Student: How does an antibody grip a site that mixes greasy helix side chains with charged and hydroxyl groups? The target is the arginine repressor from Actinomycetota: MTQATVSRDVADIGLKKNSAGNYVLAQEEELKTILKTLVKKVTYSANIVLINTLPAAGQTVASYLDKAKLDGVMGSVAGDDTIFLLVAEDHDAETITIELRALKED

The starting antibody Fv is: VH: QVQLQESGPGLVKPSETLSLTCTVSGGSISDVLVYWGWIRQPPGKGLEWIGSILYVGSTRYNPSLKSRVTISVDTSKNQFSLKMNSMTAADTAVYYCARTDFTIDDDDDGYLLQAPVYWGQGTLVTVSS VL: QSALTQPPSVSGAPGQRVAISCTGSSANTGFGYSIHWYQQLPRTAPKLLIYGNNKRPSGVPDRFSGSQSGTSASLVITGLQPEDEADYFCQSSYFSGLPIVFGTGTKVTVL

A model of the two together, with the target as the first chain:
């Protein structure tokens, strides 16, 4: 897979982009897969993004979200089927929600 | 086709640490929706789950063994490993590595199918002085 | 710690039907989700036989069937064959915190 081995990385959407703004898509494809298969809905209230997962999937999803290092996320708490992401004051929980929804629906 | 192979010593002295490695071939240890795990079986007895790891580093352990078990992944070697401290004669068993797939069944809303589907052949570990 | 309970052994003649029960307790049981079954031939690793209560992977004969109701599940083997002599384990597919729980195991003897 030579085309796909850009291999350096960077995630954006709150995933970090590489310097060229170009597709390092392995981590993005991974996150899309997790969101499509394990996440039921993403929403927000004030400065918190709420992610509802299938039962028992909360910690699994949170592990992949942590790897993604979403920009503006200060920390998270994961339960059995629910994740809260705490969003920094200089970022917008609605924007992060919209971007995660777009990855889930893509 | 994914294959798993255990390697490590077959004999461990009491109180010492067991160290086993599982080599994954025919597939990637970095696959999503997969837990890599260790399961053991004392001779003539049932199966006991030891613990599992996602390749990103998140681990789950059997509560009865948690205090003496560490599981880790080496993605560069396509391997994962088990360390178990303070071995006793009761730890004599066949140790299996396994791949557990999170299969989501469209027929059953909201369920994860957590099934060890691919198993290594097992390696007997005897704890004896 | 609490395993799913299975009878230690069952037996039958070739061609007969045997059933293996798998029972969880209502406290902290995995039976709210799905049960899997494994066949373990002597000196071999377990092999997935039934998943999701009643589904057979490709290659598993249709004389093996599974069902689940409440805190109890059953594996049924019809038309028992000599090669079915093995140990059989059930497994719960869900537990908060993601543990895998196996049943105590049942030895099937073909007479």
């Amino acid at each position: 897979m030579t085309q796909a081995t850009v291999s350096r990385d960077v995630a954006d959407i709150g995933l970090k982009k590489n310097s060229a703004g170009n597709y390092v898509l392995a981590q993005e494809e991974e996150l899309k897969t997790i969101l499509k298969t394990l996440v039921k809905k993403v929403t927000y209230s004030a400065n918190i993004v709420l992610i509802n997962t299938l039962p028992a999937a909360g910690q699994t999803v949170a592990s992949y979200l942590d790897k993604a290092k979403l920009d503006g996320v200060m920390g998270s708490v994961a339960g059995d089927d629910t994740i809260f992401l705490l969003v920094a004051e200089d970022h917008d929980a609605e924007t992060i929600t919209i971007e995660l929804r777009a990855l889930k629906e893509d | 086709q994914v294959q798993l192979q255990e390697s490590g010593p077959g004999l461990v002295k009491p109180s010492e640490t067991l160290s086993l490695t599982c080599t994954v071939s025919g597939g990637s240890i970095s696959d999503v929706l997969v837990y890599w795990g260790w399961i053991r079986q004392p001779p003539g007895k049932g199966l006991e789950w030891i613990g599992s790891i996602l390749y990103v580093g998140s681990t789950r352990y059997n509560p009865s063994l948690k205090s003496r078990v560490t599981i880790s992944v080496d993605t560069s070697k396509n391997q994962f490993s088990l360390k178990m401290n303070s071995m006793t004669a009761a730890d004599t068993a066949v140790y299996y590595c396994a791949r557990t797939d999170f299969t989501i069944d469209d027929d059953d809303d909201g369920y994860l199918l957590q099934a060890p589907v691919y198993w290594g052949q097992g390696t007997l570990v005897t704890v004896s002085s | 710690q609490s395993a799913l309970t299975q009878p230690p052994s069952v037996s039958g003649a070739p061609g007969q039907r045997v059933a293996i029960s798998c029972t969880g307790s209502s406290a902290n049981t995995g039976f709210g989700y799905s049960i899997h079954w494994y066949q373990q031939l002597p000196r071999t690793a377990p092999k997935l036989l039934i998943y999701g209560n009643n589904k057979r992977p490709s290659g598993v004969p249709d004389r093996f069937s599974g069902s689940q109701s409440g805190t109890s599940a059953s594996l049924v083997i019809t038309g028992l064959q000599p090669e079915d002599e093995a140990d059989y384990f059930c497994q719960s597919s869900y537990f908060s915190g993601l543990p895998i729980v196996f049943g105590t195991g049942t030895k099937v003897t073909v007479l």

Tutor: It must cover the nonpolar surface without stranding polar groups. Every structure and outcome here is predicted, not measured. H: and L: mark the binder's heavy and light chains, each numbered sequentially; unprefixed residues are the target's.

Student: Step 1 makes H:L54S, H:I104N, H:G110I and L:Y94H. The old residues pack against T60 and Y64, touch T37, graze L54 and P55, and rest on P55, respectively. True or false: binding changes very little.

Tutor: False; predicted binding deteriorates sharply, with no reliable pose. Making several packing residues more polar may be costly, but the blame cannot be divided.

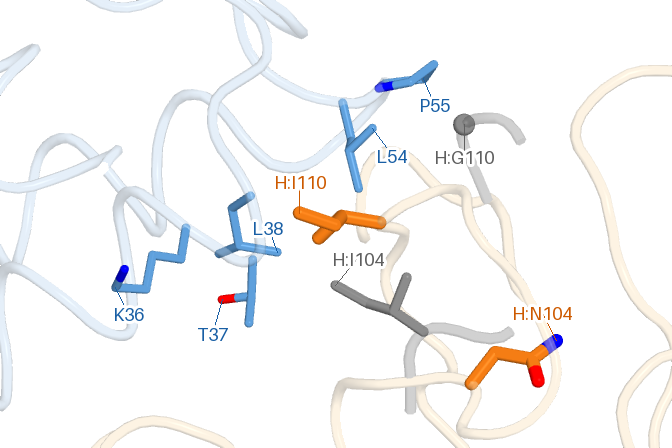
H:G110I and H:I104N laid onto the earlier pose near T37, L54 and P55, with old side chains gray, new ones orange and target residues blue. Only one of the repeated predictions is pictured each time, with dashes for its possible hydrogen bonds; some don't hold up in repeat predictions, and the text doesn't count them.

Student: Step 2 pairs H:F102Q with L:S96R. The phenylalanine brushes T60; the serine hydrogen-bonds to D80. Could this boost predicted binding?

Tutor: No, predicted binding falls greatly, and the docking becomes uncertain. Arginine complements aspartate in charge, but may be too long for a serine's place.

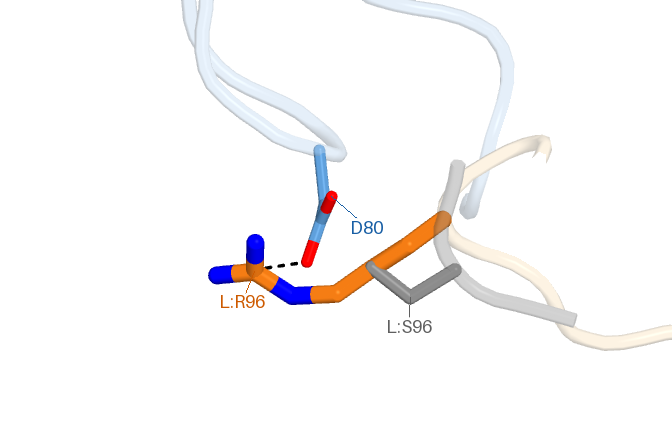
L:S96R beside D80.

Student: Step 3 tries H:V32L, H:L33V, H:S58D and H:R60L. H:V32 contacts E30, T33 and Y64; H:L33 covers I34, T37 and L38; H:S58 hydrogen-bonds to S63; H:R60 skims Q59 and T60. Tighter, looser or the same?

Tutor: Far looser in the prediction, with no dependable pose. Even swaps among nonpolar residues alter shape, though the charge changes could equally be responsible.

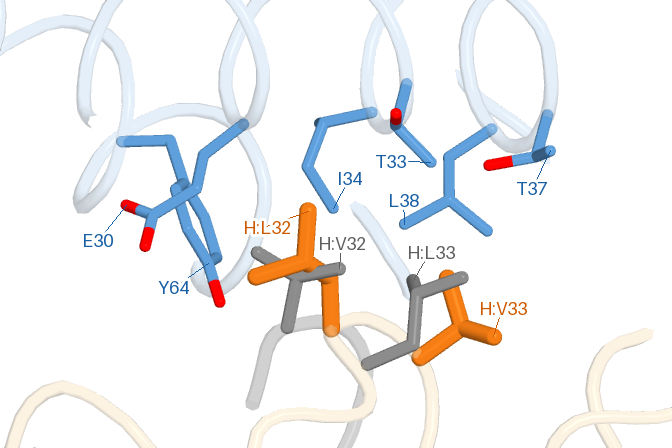
H:V32L and H:L33V among E30, T33, I34, T37, L38 and Y64.

Student: Step 4 combines H:L33N, H:Y55W, H:V56Y and H:L112V. Besides that leucine's helix contacts, H:Y55 hydrogen-bonds to E30 and K67, H:V56 lies against S63, Y64 and K67, and H:L112 meets A57. Is recognition compromised?

Tutor: Yes, severely: no convincing complex is predicted. Asparagine probably suits the greasy patch poorly, and tryptophan lacks tyrosine's hydroxyl.

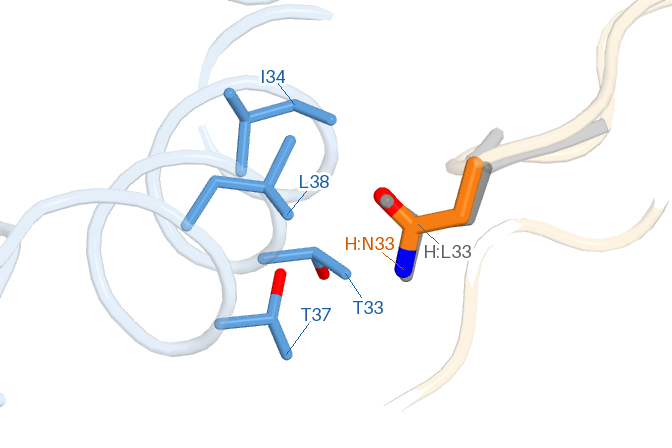
H:L33N laid onto the earlier pose by I34, T37 and L38.

Student: Step 5 repeats H:V56Y, at S63, Y64 and K67, with L:L98F, where leucine has no stable contact. Does this favor or disfavor binding?

Tutor: It strongly disfavors predicted binding, leaving the pose unsettled. Both H:V56Y variants fare badly, hinting that a ring is too bulky there.

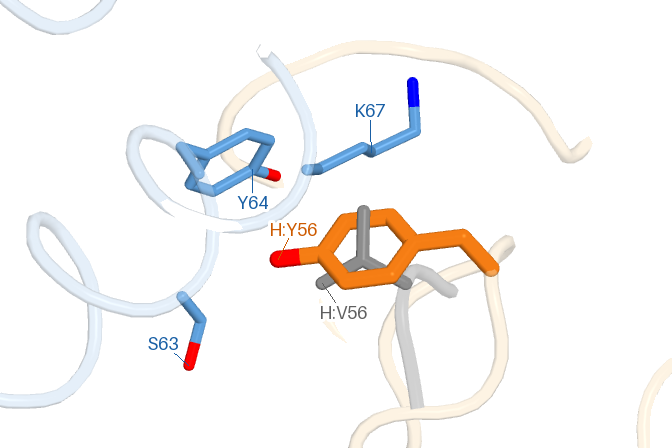
H:V56Y near S63, Y64 and K67.

Student: Step 6 changes that same valine by H:V56I and adds L:Y94S, whose tyrosine rests on P55. Harmful or helpful?

Tutor: Very helpful, the predictions say; this becomes the best design so far. H:I56 keeps valine's partners, L:S94 grazes A56 and D80, and the backbone of H:V32 gains a hydrogen bond to Y64. Isoleucine may fill the space better, or losing the tyrosine may let the loops settle.

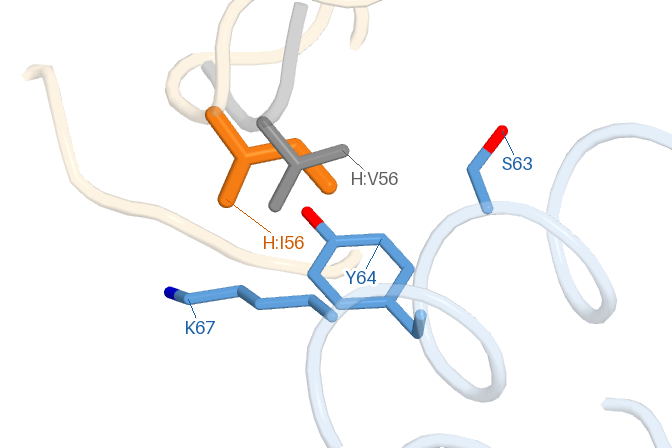
H:V56I with S63, Y64 and K67.

Student: Step 7 adds H:G110P and L:L98N to that design. The glycine grazes L54; the leucine has no lasting contact. True or false: binding changes very little.

Tutor: True, as modelled, and neither is kept. Neither new residue engages the target steadily, which probably explains the indifference.

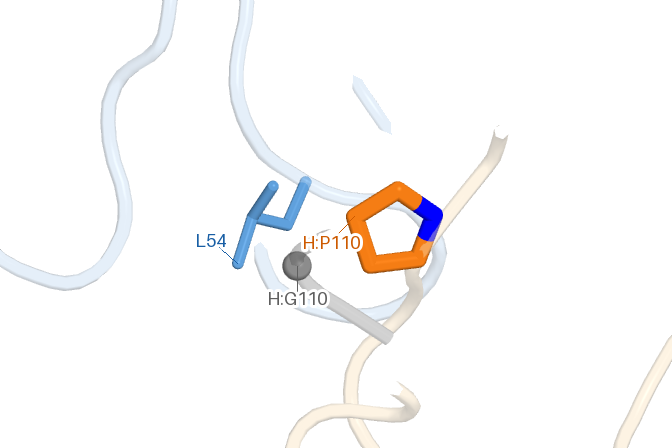
H:G110P near L54.

Student: Step 8 makes H:L54T, H:R60L, H:F102T and H:Q114M. The old residues respectively contact T60 and Y64, Q59, L38 and T60, and, faintly, A56. Could these strengthen predicted binding?

Tutor: No, they are expected to weaken it greatly; no trustworthy pose emerges. The small threonines may leave the surface around T60 poorly covered.

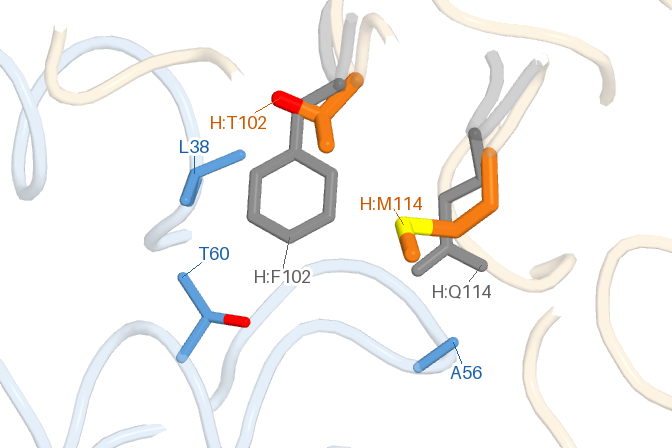
H:F102T and H:Q114M laid onto the earlier pose near L38, A56 and T60.

Student: Step 9 brings H:L33I, H:Y55R, H:F102L and L:S94D. H:L33 now covers T33, T37 and L38, H:Y55 bonds to E30 and K67, H:F102 meets L38 and T60, and L:S94 skims A56 and D80. Your verdict?

Tutor: Much looser, by prediction. H:R55 forms a salt bridge with E30, but H:I33 and H:L102 only brush the target, L:D94 loses touch, and L:Y33 leaves P55. The ion pair apparently cannot repay the lost packing.

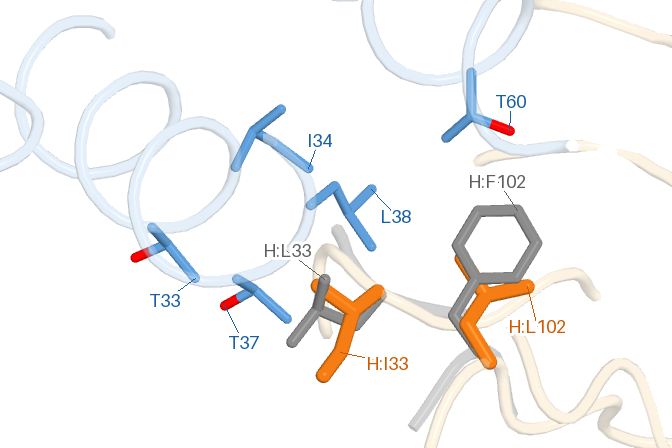
H:L33I and H:F102L facing T33, I34, T37, L38 and T60.

Student: Step 10 is H:Y35W with H:L112V. The tyrosine packs against and hydrogen-bonds to T60; the leucine touches L54 and A56. Does recognition suffer?

Tutor: Yes, heavily in the model, which cannot place the binder reliably. Tryptophan removes a bonding hydroxyl and valine shortens the reach; either might matter.

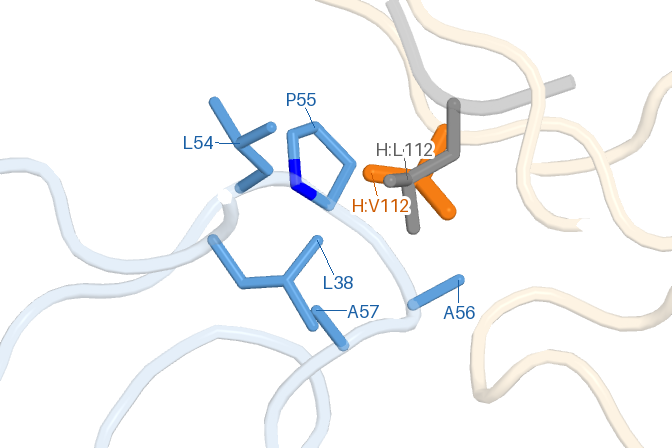
H:L112V near L54, P55, A56 and A57.

Student: Step 11 tries H:V32M, H:L54V, H:R60H and L:Y33W. H:V32 nestles among E30, T33, I34 and Y64, H:L54 meets T60 and Y64, H:R60 touches Q59, and L:Y33 contacts P55 and hydrogen-bonds to D80. Favorable or unfavorable?

Tutor: Strongly unfavorable for predicted binding, with no clear pose. Several fitted shapes change at once, and again a bonding hydroxyl disappears.

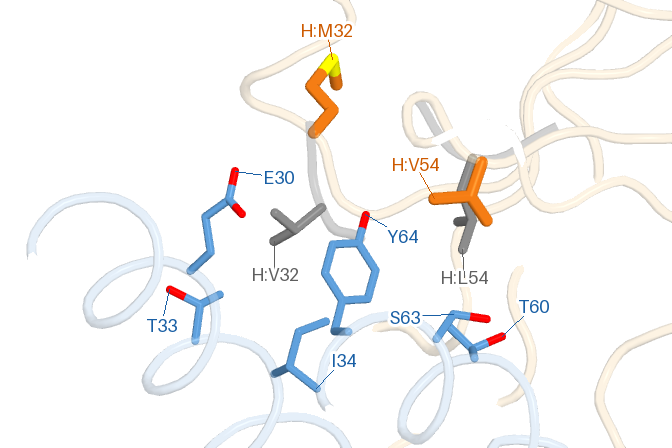
H:V32M and H:L54V laid onto the earlier pose around E30, T33, T60 and Y64.

Student: Step 12 makes H:L33Q, H:L54H, H:S58T and H:Q114W. The leucines cover T33, T37, L38, T60 and Y64; the others graze S63 and A56. Helpful or harmful?

Tutor: Very harmful, apparently; the predicted docking is unreliable. Polar replacements for the leucines may bury hydrogen-bonding groups without partners.

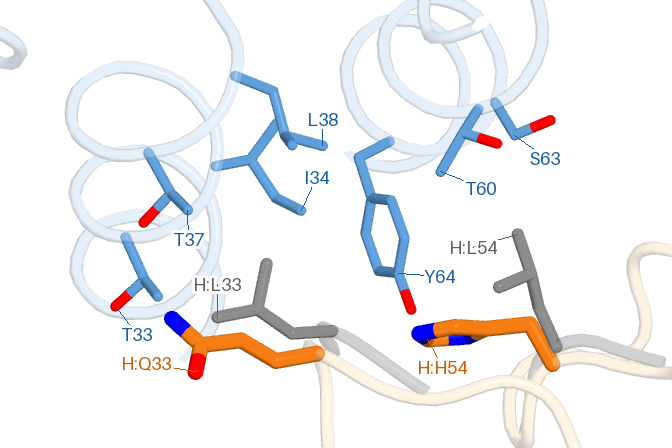
H:L33Q and H:L54H laid onto the earlier pose by T37, L38, T60 and Y64.

Student: Step 13 combines H:D31S, H:F102M, H:I104V and L:F31L. The aspartate brushes Y64, H:F102 contacts L38 and T60, and the others lack steady contacts. True or false: binding hardly changes.

Tutor: False; predicted binding improves, and all are carried forward. H:M102 keeps T60, H:V104 reaches L54, and H:L112 picks up L38. The backbone hydrogen bond to Y64 passes from H:V32 to H:L33. Slimmer nonpolar residues may let the heavy-chain loop seat better, though none earns individual credit.

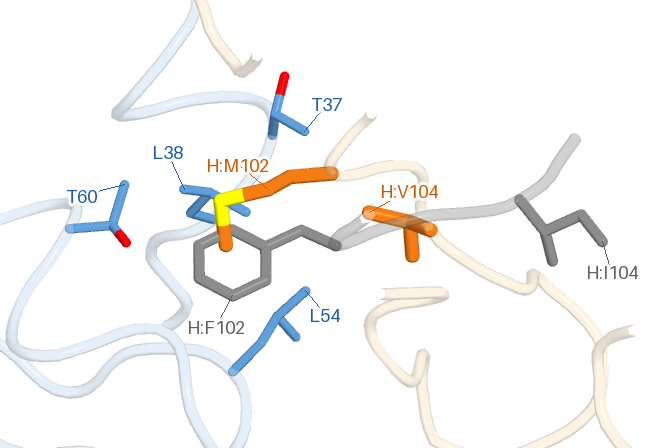
H:F102M and H:I104V near T37, L38, L54 and T60.

Student: Step 14 pairs H:I56R with H:R60N. The isoleucine sits against S63, Y64 and K67; the arginine hydrogen-bonds to Q59. Could this boost predicted binding?

Tutor: No, modelled binding drops steeply, and no credible pose remains. Arginine may be repelled by K67, while asparagine may fall short of Q59.

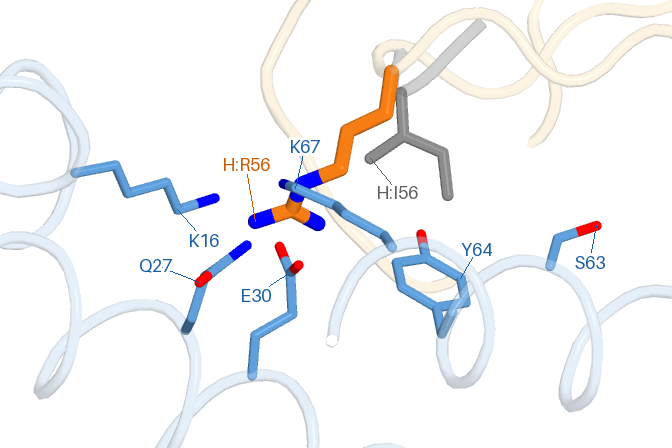
H:I56R laid onto the earlier pose near E30, S63, Y64 and K67.

Student: Step 15 makes H:S31N, H:M102F, H:L112P and L:Y33L. H:S31 skims Y64, H:M102 touches T60, H:L112 covers L38, A56 and A57, and L:Y33 contacts P55 and A56 while bonding to D80. Tighter, looser or unchanged?

Tutor: Far looser, as computed. H:F102 regains L38, but H:P112 shifts to L54 and P55, L:L33 loses contact, and H:L33 loses its bond to Y64. Phenylalanine served in earlier designs, so the proline and the missing tyrosine are likelier causes.

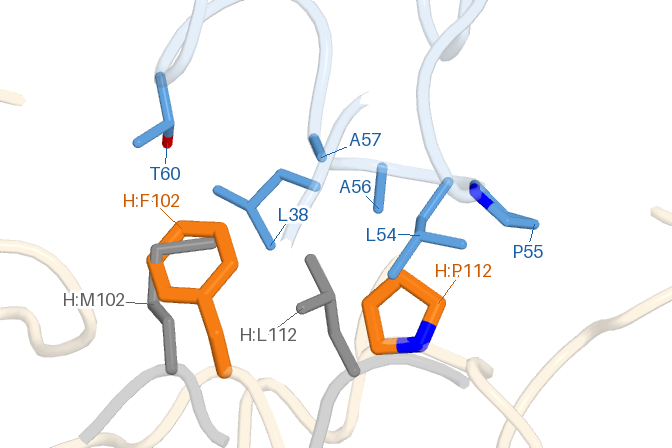
H:L112P and H:M102F near L38, L54, P55, A56, A57 and T60.

Student: Step 16 brings H:S31K, L:S93L, L:F95G and L:L98N. H:S31 grazes Y64; the light-chain residues have no steady contacts. Is recognition compromised?

Tutor: No, predicted recognition improves, making this the best design so far. L:N98 packs against A56 and hydrogen-bonds to D80, and H:Q114 bonds to the backbone of A56, though H:Y55 loses its bond to K67. L:L98N made no steady contact in step 7, so the changed neighbors may be what positions its amide.

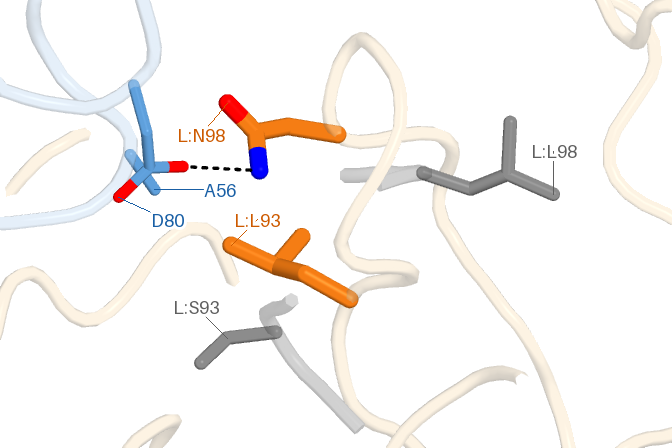
L:L98N and L:S93L beside A56 and D80.

Student: Step 17 tries H:L54F and L:G95Y. The leucine rests on Y64; the glycine brushes D80. Does this favor or disfavor binding?

Tutor: It strongly disfavors predicted binding. The pose shifts, H:F54 lands on T60 and S63, H:L33 loses its bond to Y64, and H:L112 and L:N98 leave A56. The added bulk probably pushes the binder out of register.

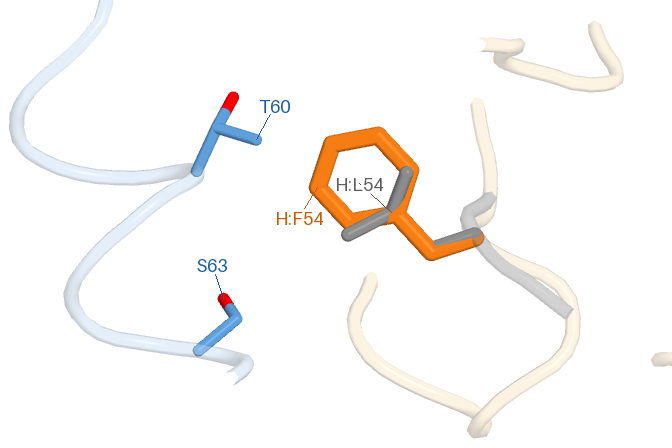
H:L54F near T60 and S63, with the old binder laid onto the new pose.

Student: Which design is best overall?

Tutor: That of step 16, which also carries the mutations of steps 6 and 13. It is predicted to bind far better than the start, with a confidently modelled interface: VH: QVQLQESGPGLVKPSETLSLTCTVSGGSISKVLVYWGWIRQPPGKGLEWIGSILYIGSTRYNPSLKSRVTISVDTSKNQFSLKMNSMTAADTAVYYCARTDMTVDDDDDGYLLQAPVYWGQGTLVTVSS VL: QSALTQPPSVSGAPGQRVAISCTGSSANTGLGYSIHWYQQLPRTAPKLLIYGNNKRPSGVPDRFSGSQSGTSASLVITGLQPEDEADYFCQSLSGSGNPIVFGTGTKVTVL

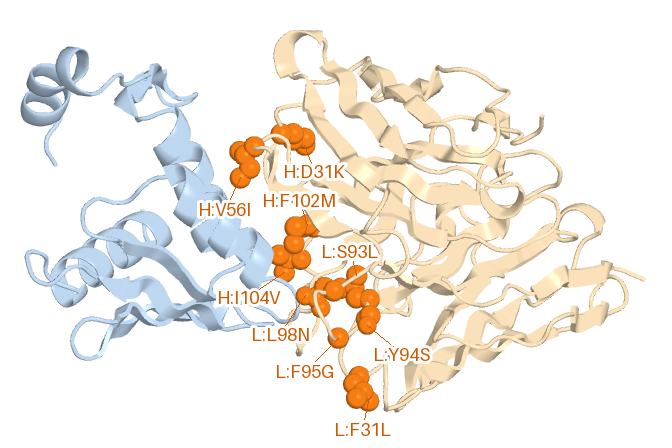
The final complex, target pale blue and binder pale orange, with side chains that differ from the start as orange spheres.

Student: What does this target want from a binder?

Tutor: On the helices, the predictions favor closely fitted aliphatic side chains: H:V32, H:L54 and H:I56 around Y64, H:L33 over I34, T37 and L38, and H:M102 on T60. H:V104 and H:L112 cover the loop from L54 to A57.

They also favor mostly neutral hydrogen-bonding groups: H:Y35 to T60, H:Y55 to E30, H:S58 to S63, H:Q114 to the backbone of A56, and L:Y33 and L:N98 to D80. H:R60 adds a bond to T60.

They argue against replacing the leucines at H:33, H:54 and H:112, putting a ring or positive charge at H:56, removing bonding hydroxyls, or trading packing for a salt bridge. Since mutations always came in groups, each single-position preference remains an inference.